The target is the probable chemoreceptor glutamine deamidase CheD, from Bacillota.

Target sequence: MKKIRVKMADLNVGKEDDILITSGLGSCVGIALYDPRTKVGGLAHIMLPKAPNNRKNNNPAKYADTAIRLLLDELERARASKRRLVAKIAGGAQMFKFDNANSQMQIGARNAEAVKEILKKEKIKLLAEDVGKDYGRTMEFHLKDNKVLIKTVKGEDQVL

Starting minibinder sequence: QEKKYEKEAEKIMKEAIEAVNNGDKKKAKKATDKFFKLYDKVGGYFNVKDIDAATYALAFAYQ

Here is the predicted structure of the unmutated complex.
């Protein structure tokens, strides 16, 4: 068993006895994908909903669209099957209000929406979510049983 | 280690918020560049509010 930390704009995969952890989920979204047959899973911590078209994307894990593609590739390399994957997500909070902000600056909501749209397009069932609100989250993904613990500064854990 | 850089993080967050509020994409980009440099230096241990301010500045700079 090992605890695998996933930094902001990063992703990793693990196997049955591993725990994948990401913290600092404000407007960012944590994406947990799990193959219940192999108990292989992966966790991504994305910052923005879509990779820019007009530049090289040197960090695919930063953006929901490229992060999910890379996570799927890494999961298949680890012997998970895309058709068996199920998902749980958390984050997408709004923790700041900017004076010059508009709907495009509701990054948390945009991230959560983009992730859900991509999961639907990829036919990956979303089993549970804890998105929105105005507080930060830590996401702890247990691959043994697909439990996702959500920890906040208020101290009450939630299980997804 | 996070406390060692806490004042620098606060300065970057203030710059990011001011740049977005003033509609200044160039300054928003500079603030996000400073944020990622500090984030790498401290090994990824960062306050969630500072992460979020940098995320908003990044989105603003590249929209």

All structures and binding effects described here were computed, not measured.

Round 1 tested L58R/A59L in the binder's third helix, where Leu58 lay against the target's Met47, Leu48 and Lys62, and Ala59 against its Ile107. With these mutations, predicted affinity fell sharply below that of the starting design, the first reference. No reliable pose emerged, though arginine beside the target's Lys62 would plausibly be repelled.

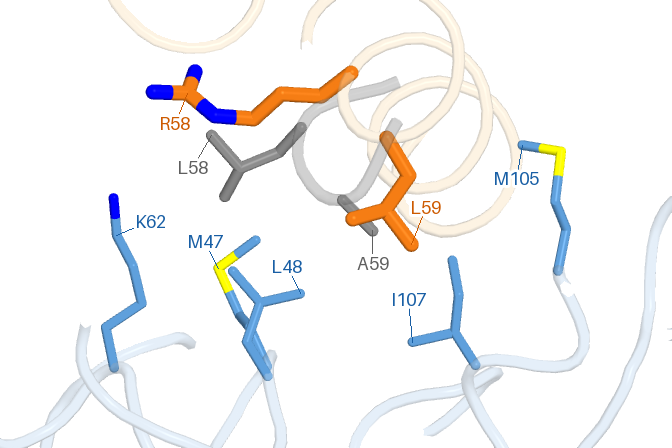
L58R/A59L near the target's Met47, Leu48, Lys62 and Ile107, with old side chains gray, new ones orange and target residues blue. Each close-up shows one of several predicted models, with close polar atoms joined by dashes; the description keeps to bonds found in a majority of the models.

Round 2 combined L58Q/F60N, again replacing Leu58, along with a phenylalanine that only grazed the target's Met105. Against the reference, the pair lowered predicted affinity. The binder could not be placed with confidence, but giving up two hydrophobic side chains for neutral amides may have cost packing without adding charge attraction.

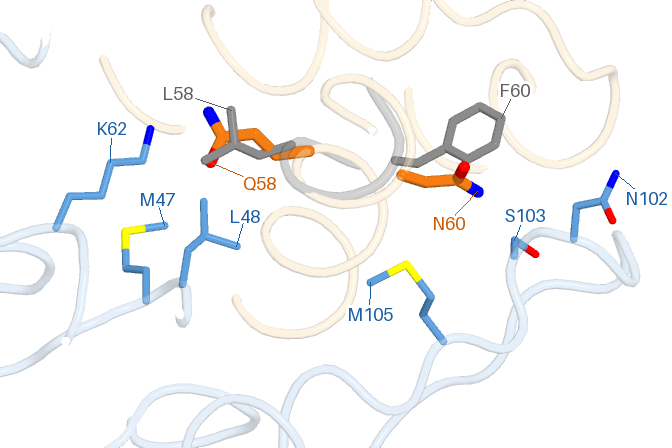
L58Q/F60N beside the target's Met47, Leu48, Lys62 and Met105.

Round 3 introduced G43E/V48H. The binder's loop residue Gly43 skimmed the target's Lys7, while Val48 nestled among its Gly24, Leu25, Met95 and Gly136. The models suggested that this variant might well bind less tightly than the reference. Its pose was uncertain; a larger, polar histidine may have fitted poorly where valine approached two glycines.

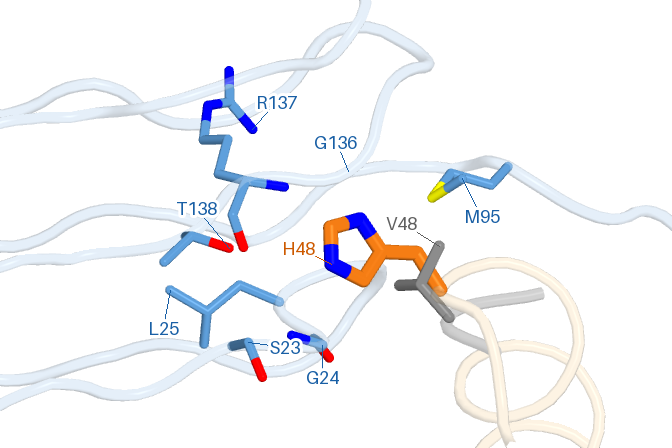
V48H among the target's Gly24, Leu25, Met95 and Gly136.

Round 4 tried T55V/L58E, changing two residues that both touched the target's Met47, with Leu58 also reaching Leu48 and Lys62. The pair produced tighter predicted binding and became the reference. Val55 and Glu58 each kept the Met47 contact, and Glu58 formed a salt bridge with the target's Lys62. Valine probably suited this hydrophobic patch better than the similarly shaped threonine, while glutamate answered a nearby positive charge. Their contributions could not be separated.

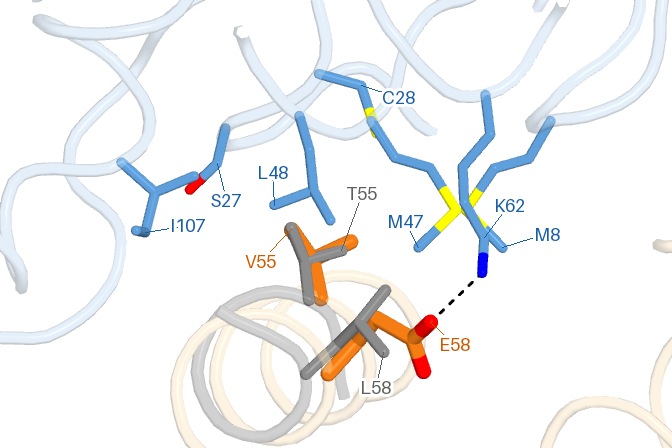
T55V/L58E with the target's Met47, Leu48, Lys62 and Ile107.

Round 5 paired T32I/G43P. Thr32 in the binder's second helix had no lasting contact with the target, and Gly43 only brushed the target's Arg5 and Lys7. This binder was expected to bind more avidly than the reference and took its place. Ile32 stayed clear of the target, but Pro43 rested on Lys7, which also gained a salt bridge from the binder's Asp40. Proline may have stiffened the loop in a useful shape, although an indirect effect of Ile32 remained possible.

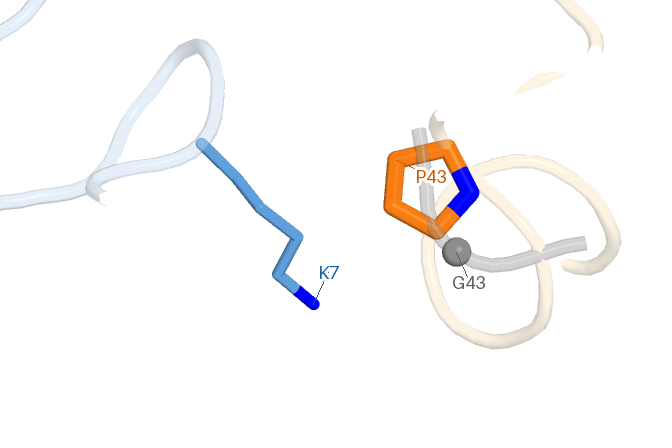
G43P next to the target's Lys7.

Round 6 made Y39V/K49Y. The binder's Tyr39 lay against the target's Lys7 and Met8 and hydrogen-bonded to the Met8 backbone; Lys49 made only glancing contact with its Met95 and Phe96. With these mutations, predicted affinity slipped. Tyr49 packed against both of those neighbors, but Val39 no longer reached Met8, bonding to Lys7 through its backbone instead. The binder's Asp40 and Pro43 both lost Lys7, so shortening residue 39 probably unsettled this edge of the interface.

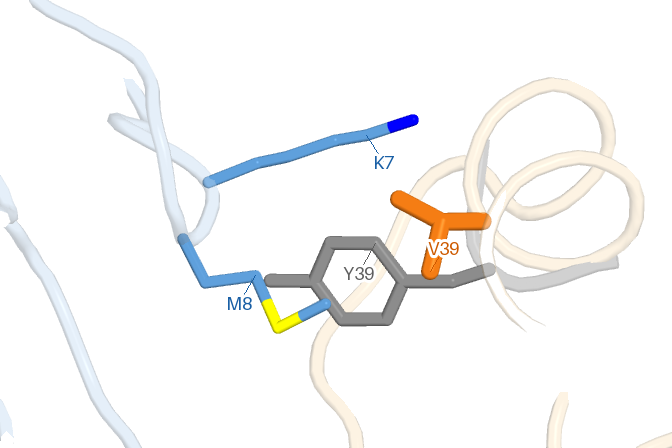
Y39V beside the target's Lys7 and Met8.

Round 7 tested F36L/A59L. Phe36 covered the target's Met8 and Met47, while Ala59 was loosely in touch with its Leu48, Gln104 and Ile107. Relative to the reference, the pair greatly lowered computed affinity. Leu59 settled against the target's Leu48, Met105 and Ile107, but Leu36 made no stable contact. Losing an aromatic ring across two methionines was a likely cost. However, A59L had now appeared in two large setbacks and may have shared the blame.

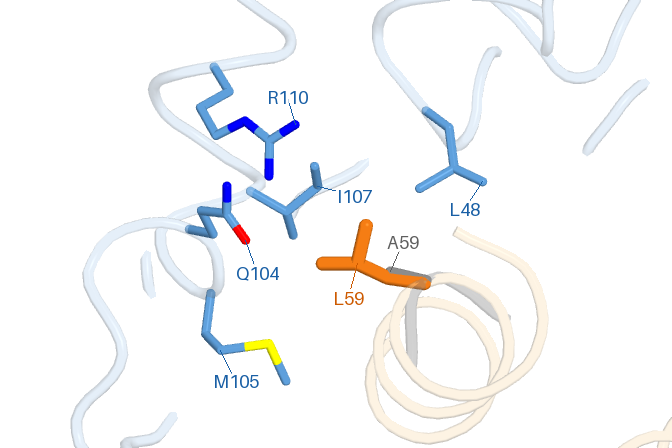
A59L near the target's Leu48, Met105 and Ile107.

Round 8 introduced I51A/D52I. Ile51 touched the target's Met8, and Asp52 sat against its Gly26 and Ser27, hydrogen-bonding to both the backbone and side chain of the serine. The variant appeared likely, by prediction, to bind less tightly than the reference. Ala51 still reached Met8, and Ile52 met the target's Gly26, Met95 and Phe96, but the bonds to Ser27 were gone. Hydrophobic contact probably could not compensate for leaving those polar groups without a partner.

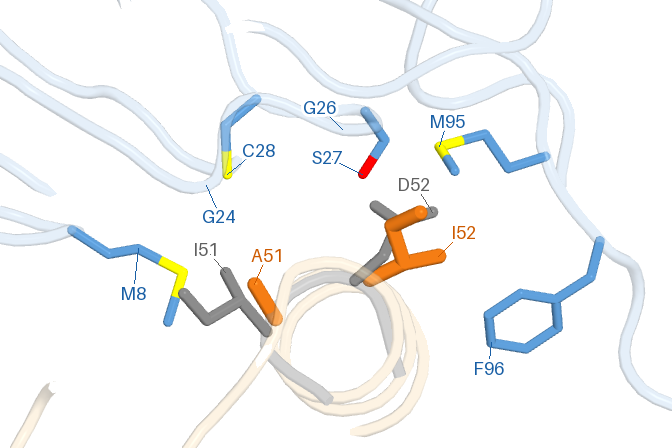
I51A/D52I around the target's Met8, Gly26, Ser27, Met95 and Phe96.

Round 9 combined V20I/A59K. Val20 in the binder's first helix had no persistent target contact, and Ala59 still only skirted the target's Leu48, Gln104 and Ile107. The mutations gave tighter modelled binding and were carried forward as the reference. Ile20 now reached the target's Phe98, and Lys59 lay along its Leu48 and Ile107, despite bringing a positive charge near its Arg110. Either extension could have helped. Lysine's slender, flexible chain may have fitted where branched leucine did not.

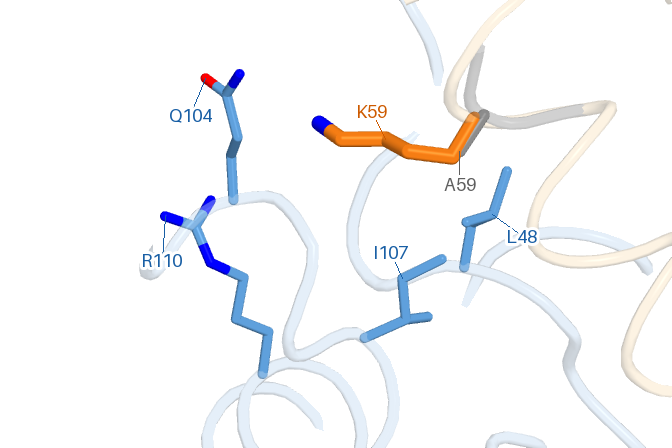
A59K with the target's Leu48, Gln104, Ile107 and Arg110.

Round 10 tried K29I/I51L, replacing a lysine with no regular target contact and an isoleucine that leaned on the target's Met8. This binder was expected to bind about as avidly as the reference, which was retained. Ile29 also stayed off the target, while Leu51 kept Met8 and added the target's Gly24. Position 51 seemed to accept either isomer.

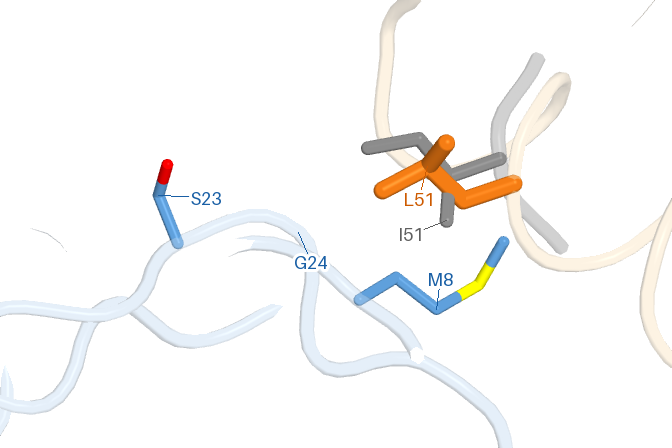
I51L near the target's Met8, Ser23 and Gly24.

Round 11 made V55L/E58L. Val55 touched the target's Met47 and Ile107, and Glu58 lay against its Met47 and Leu48 while pairing with Lys62. Here predicted affinity dropped steeply. Leu55 spread onto the target's Ser27 and Leu48 as well, but Leu58 kept only Leu48, and the binder's Asp40 also lost its salt bridge. The missing charge pairs probably mattered, and the larger residue 55 may have crowded the interface.

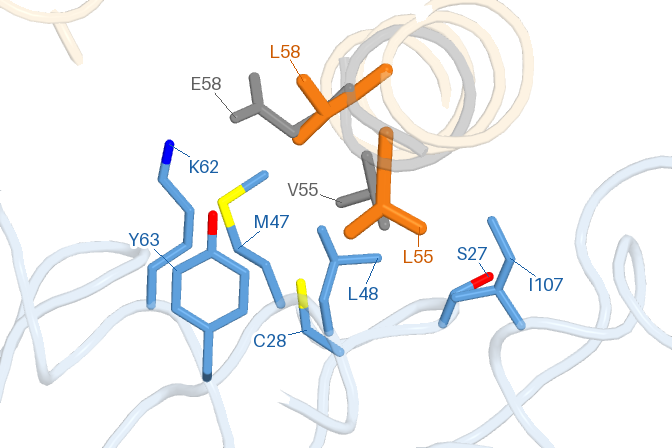
V55L/E58L among the target's Ser27, Met47, Leu48, Lys62 and Ile107.

Round 12 tested F35Y/E58K, altering a phenylalanine that rested on the target's Met8 and the glutamate paired with its Lys62. With the reference as baseline, the mutations lowered predicted affinity by a wide margin. No dependable pose was found. As in round 1, a positive residue at 58 would probably have repelled Lys62, although the added hydroxyl at 35 was not tested separately.

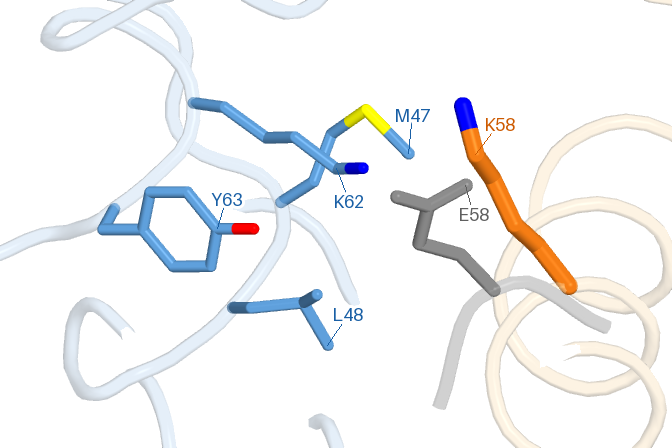
E58K beside the target's Met47, Leu48, Lys62 and Tyr63.

Round 13 paired V55T/Y62F. Val55 sat on the target's Met47 and Ile107, and the binder's Tyr62 lay against the target's Arg55. The models indicated that this variant might well bind far less tightly than the reference. Thr55 kept both neighbors, whereas Phe62 lost steady contact. A hydroxyl among hydrophobic groups could have been costly, consistent with round 4, as could the loss of the Arg55 contact. These modest changes did not fully explain so large a fall.

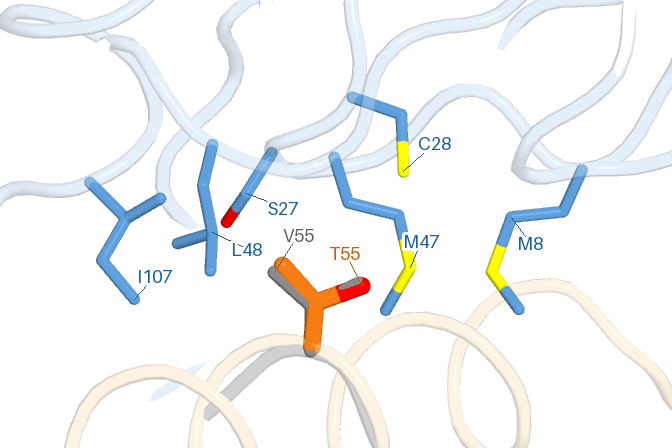
V55T near the target's Met47, Leu48 and Ile107.

Round 14 introduced Y39I/K59Q. Tyr39 engaged the target's Lys7 and Met8, including its backbone hydrogen bond, and Lys59 lay on the target's Leu48 and Ile107, close to Arg110. The pair produced looser predicted binding than the reference. Gln59 kept that packing and hydrogen-bonded to the target's Arg110 and Gln104 backbone, but Ile39 touched only Lys7. Two binder contacts with the target's Phe96 also disappeared. Together with round 6, this suggested that a branched aliphatic residue could not replace tyrosine's reach and hydrogen bond.

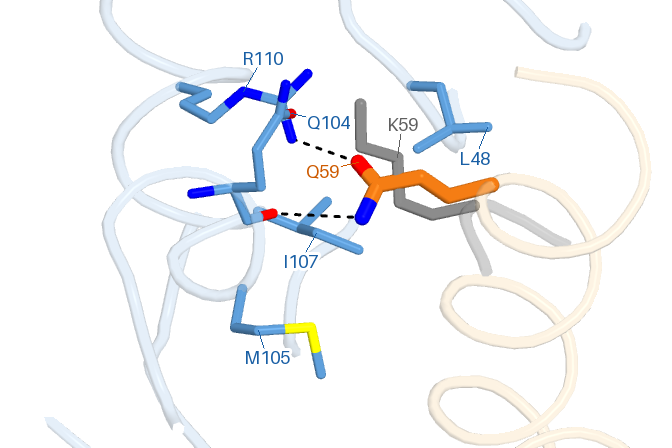
K59Q with the target's Leu48, Gln104, Ile107 and Arg110.

Round 15 combined P43N/I51L, where Pro43 had rested on the target's Lys7 and Ile51 on its Met8. This binder was expected to bind less avidly than the reference. Leu51 again touched the target's Met8 and Gly24, while Asn43 left Lys7 and made a backbone hydrogen bond to the target's Arg5. Because I51L had been tolerated in round 10, losing the proline's rigidity and packing was the likelier cause.

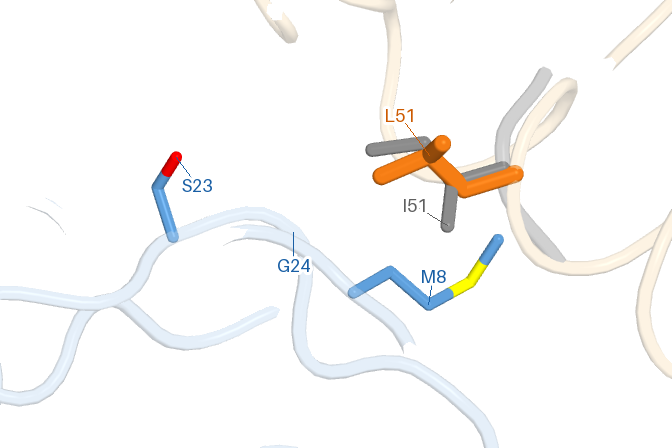
I51L alongside the target's Met8 and Gly24.

Round 16 tried K49F/Y56F. Lys49 touched the target's Phe96; Tyr56 sat among its Phe96, Phe98, Met105 and Ile107 and hydrogen-bonded to the Met105 backbone. With these mutations, predicted affinity was essentially preserved, and the reference stood. Phe49 contacted the target's Met95 and Phe96, and Phe56 kept the tyrosine's neighbors without its hydrogen bond. The ring appeared to matter more than the hydroxyl, unless added packing at 49 masked a loss.

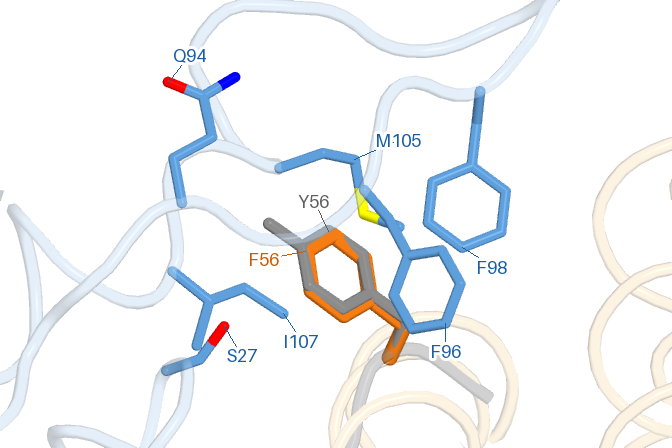
Y56F among the target's Phe96, Phe98, Met105 and Ile107.

Round 17 made F35L/D40E. Phe35 lay against the target's Met8, and Asp40 formed a salt bridge with its Lys7. Compared with the reference, the pair reduced computed affinity. Glu40 maintained the salt bridge, but Leu35 fell out of contact. The smaller side chain's failure to reach Met8 was the more likely explanation, echoing the leucine at 36 in round 7.

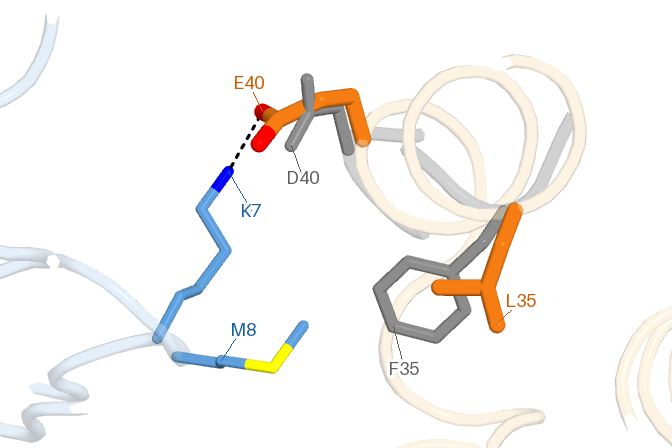
F35L/D40E near the target's Lys7 and Met8.

The best design came from round 9 and carried V20I/T32I/G43P/T55V/L58E/A59K. It was predicted to bind far better than the starting design, with a confidently modelled interface.

Best design sequence: QEKKYEKEAEKIMKEAIEAINNGDKKKAKKAIDKFFKLYDKVPGYFNVKDIDAAVYAEKFAYQ

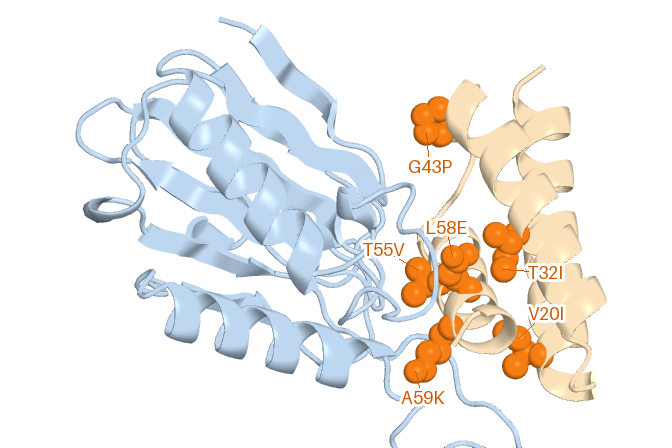
The whole final complex, with the target pale blue, the binder pale orange and side chains that differ from the start as orange spheres.

The predictions favored a hydrophobic interface held in register by a few polar contacts, although mutations always came in pairs, so individual preferences remained inferences. On the binder's third helix, they favored small hydrophobic residues at 48 and 55, isoleucine or leucine at 51, and an aromatic ring at 56 against the target's Phe96, Phe98, Met105 and Ile107. The binder's Ile17 and Ile20 completed the cover of that patch. Its Asp52 supplied hydrogen bonds to the target's Ser27, Glu58 paired with the target's Lys62, and Lys59 and Tyr62 reached the target's Leu48 and Arg55, respectively. Around the target's Lys7 and Met8, the models favored the binder's Phe35, Phe36 and Tyr39, an acidic residue at 40 and proline at 43.

The changes to avoid, on these predictions, were a positive charge at binder position 58, loss of Asp52, aliphatic replacements at 35, 36 or 39, histidine at 48, threonine at 55, and leucine at 55 or 59. Added hydrophobic contact did not rescue designs that gave up an established hydrogen bond to the target's Met8 or Ser27, or the salt bridge to its Lys62.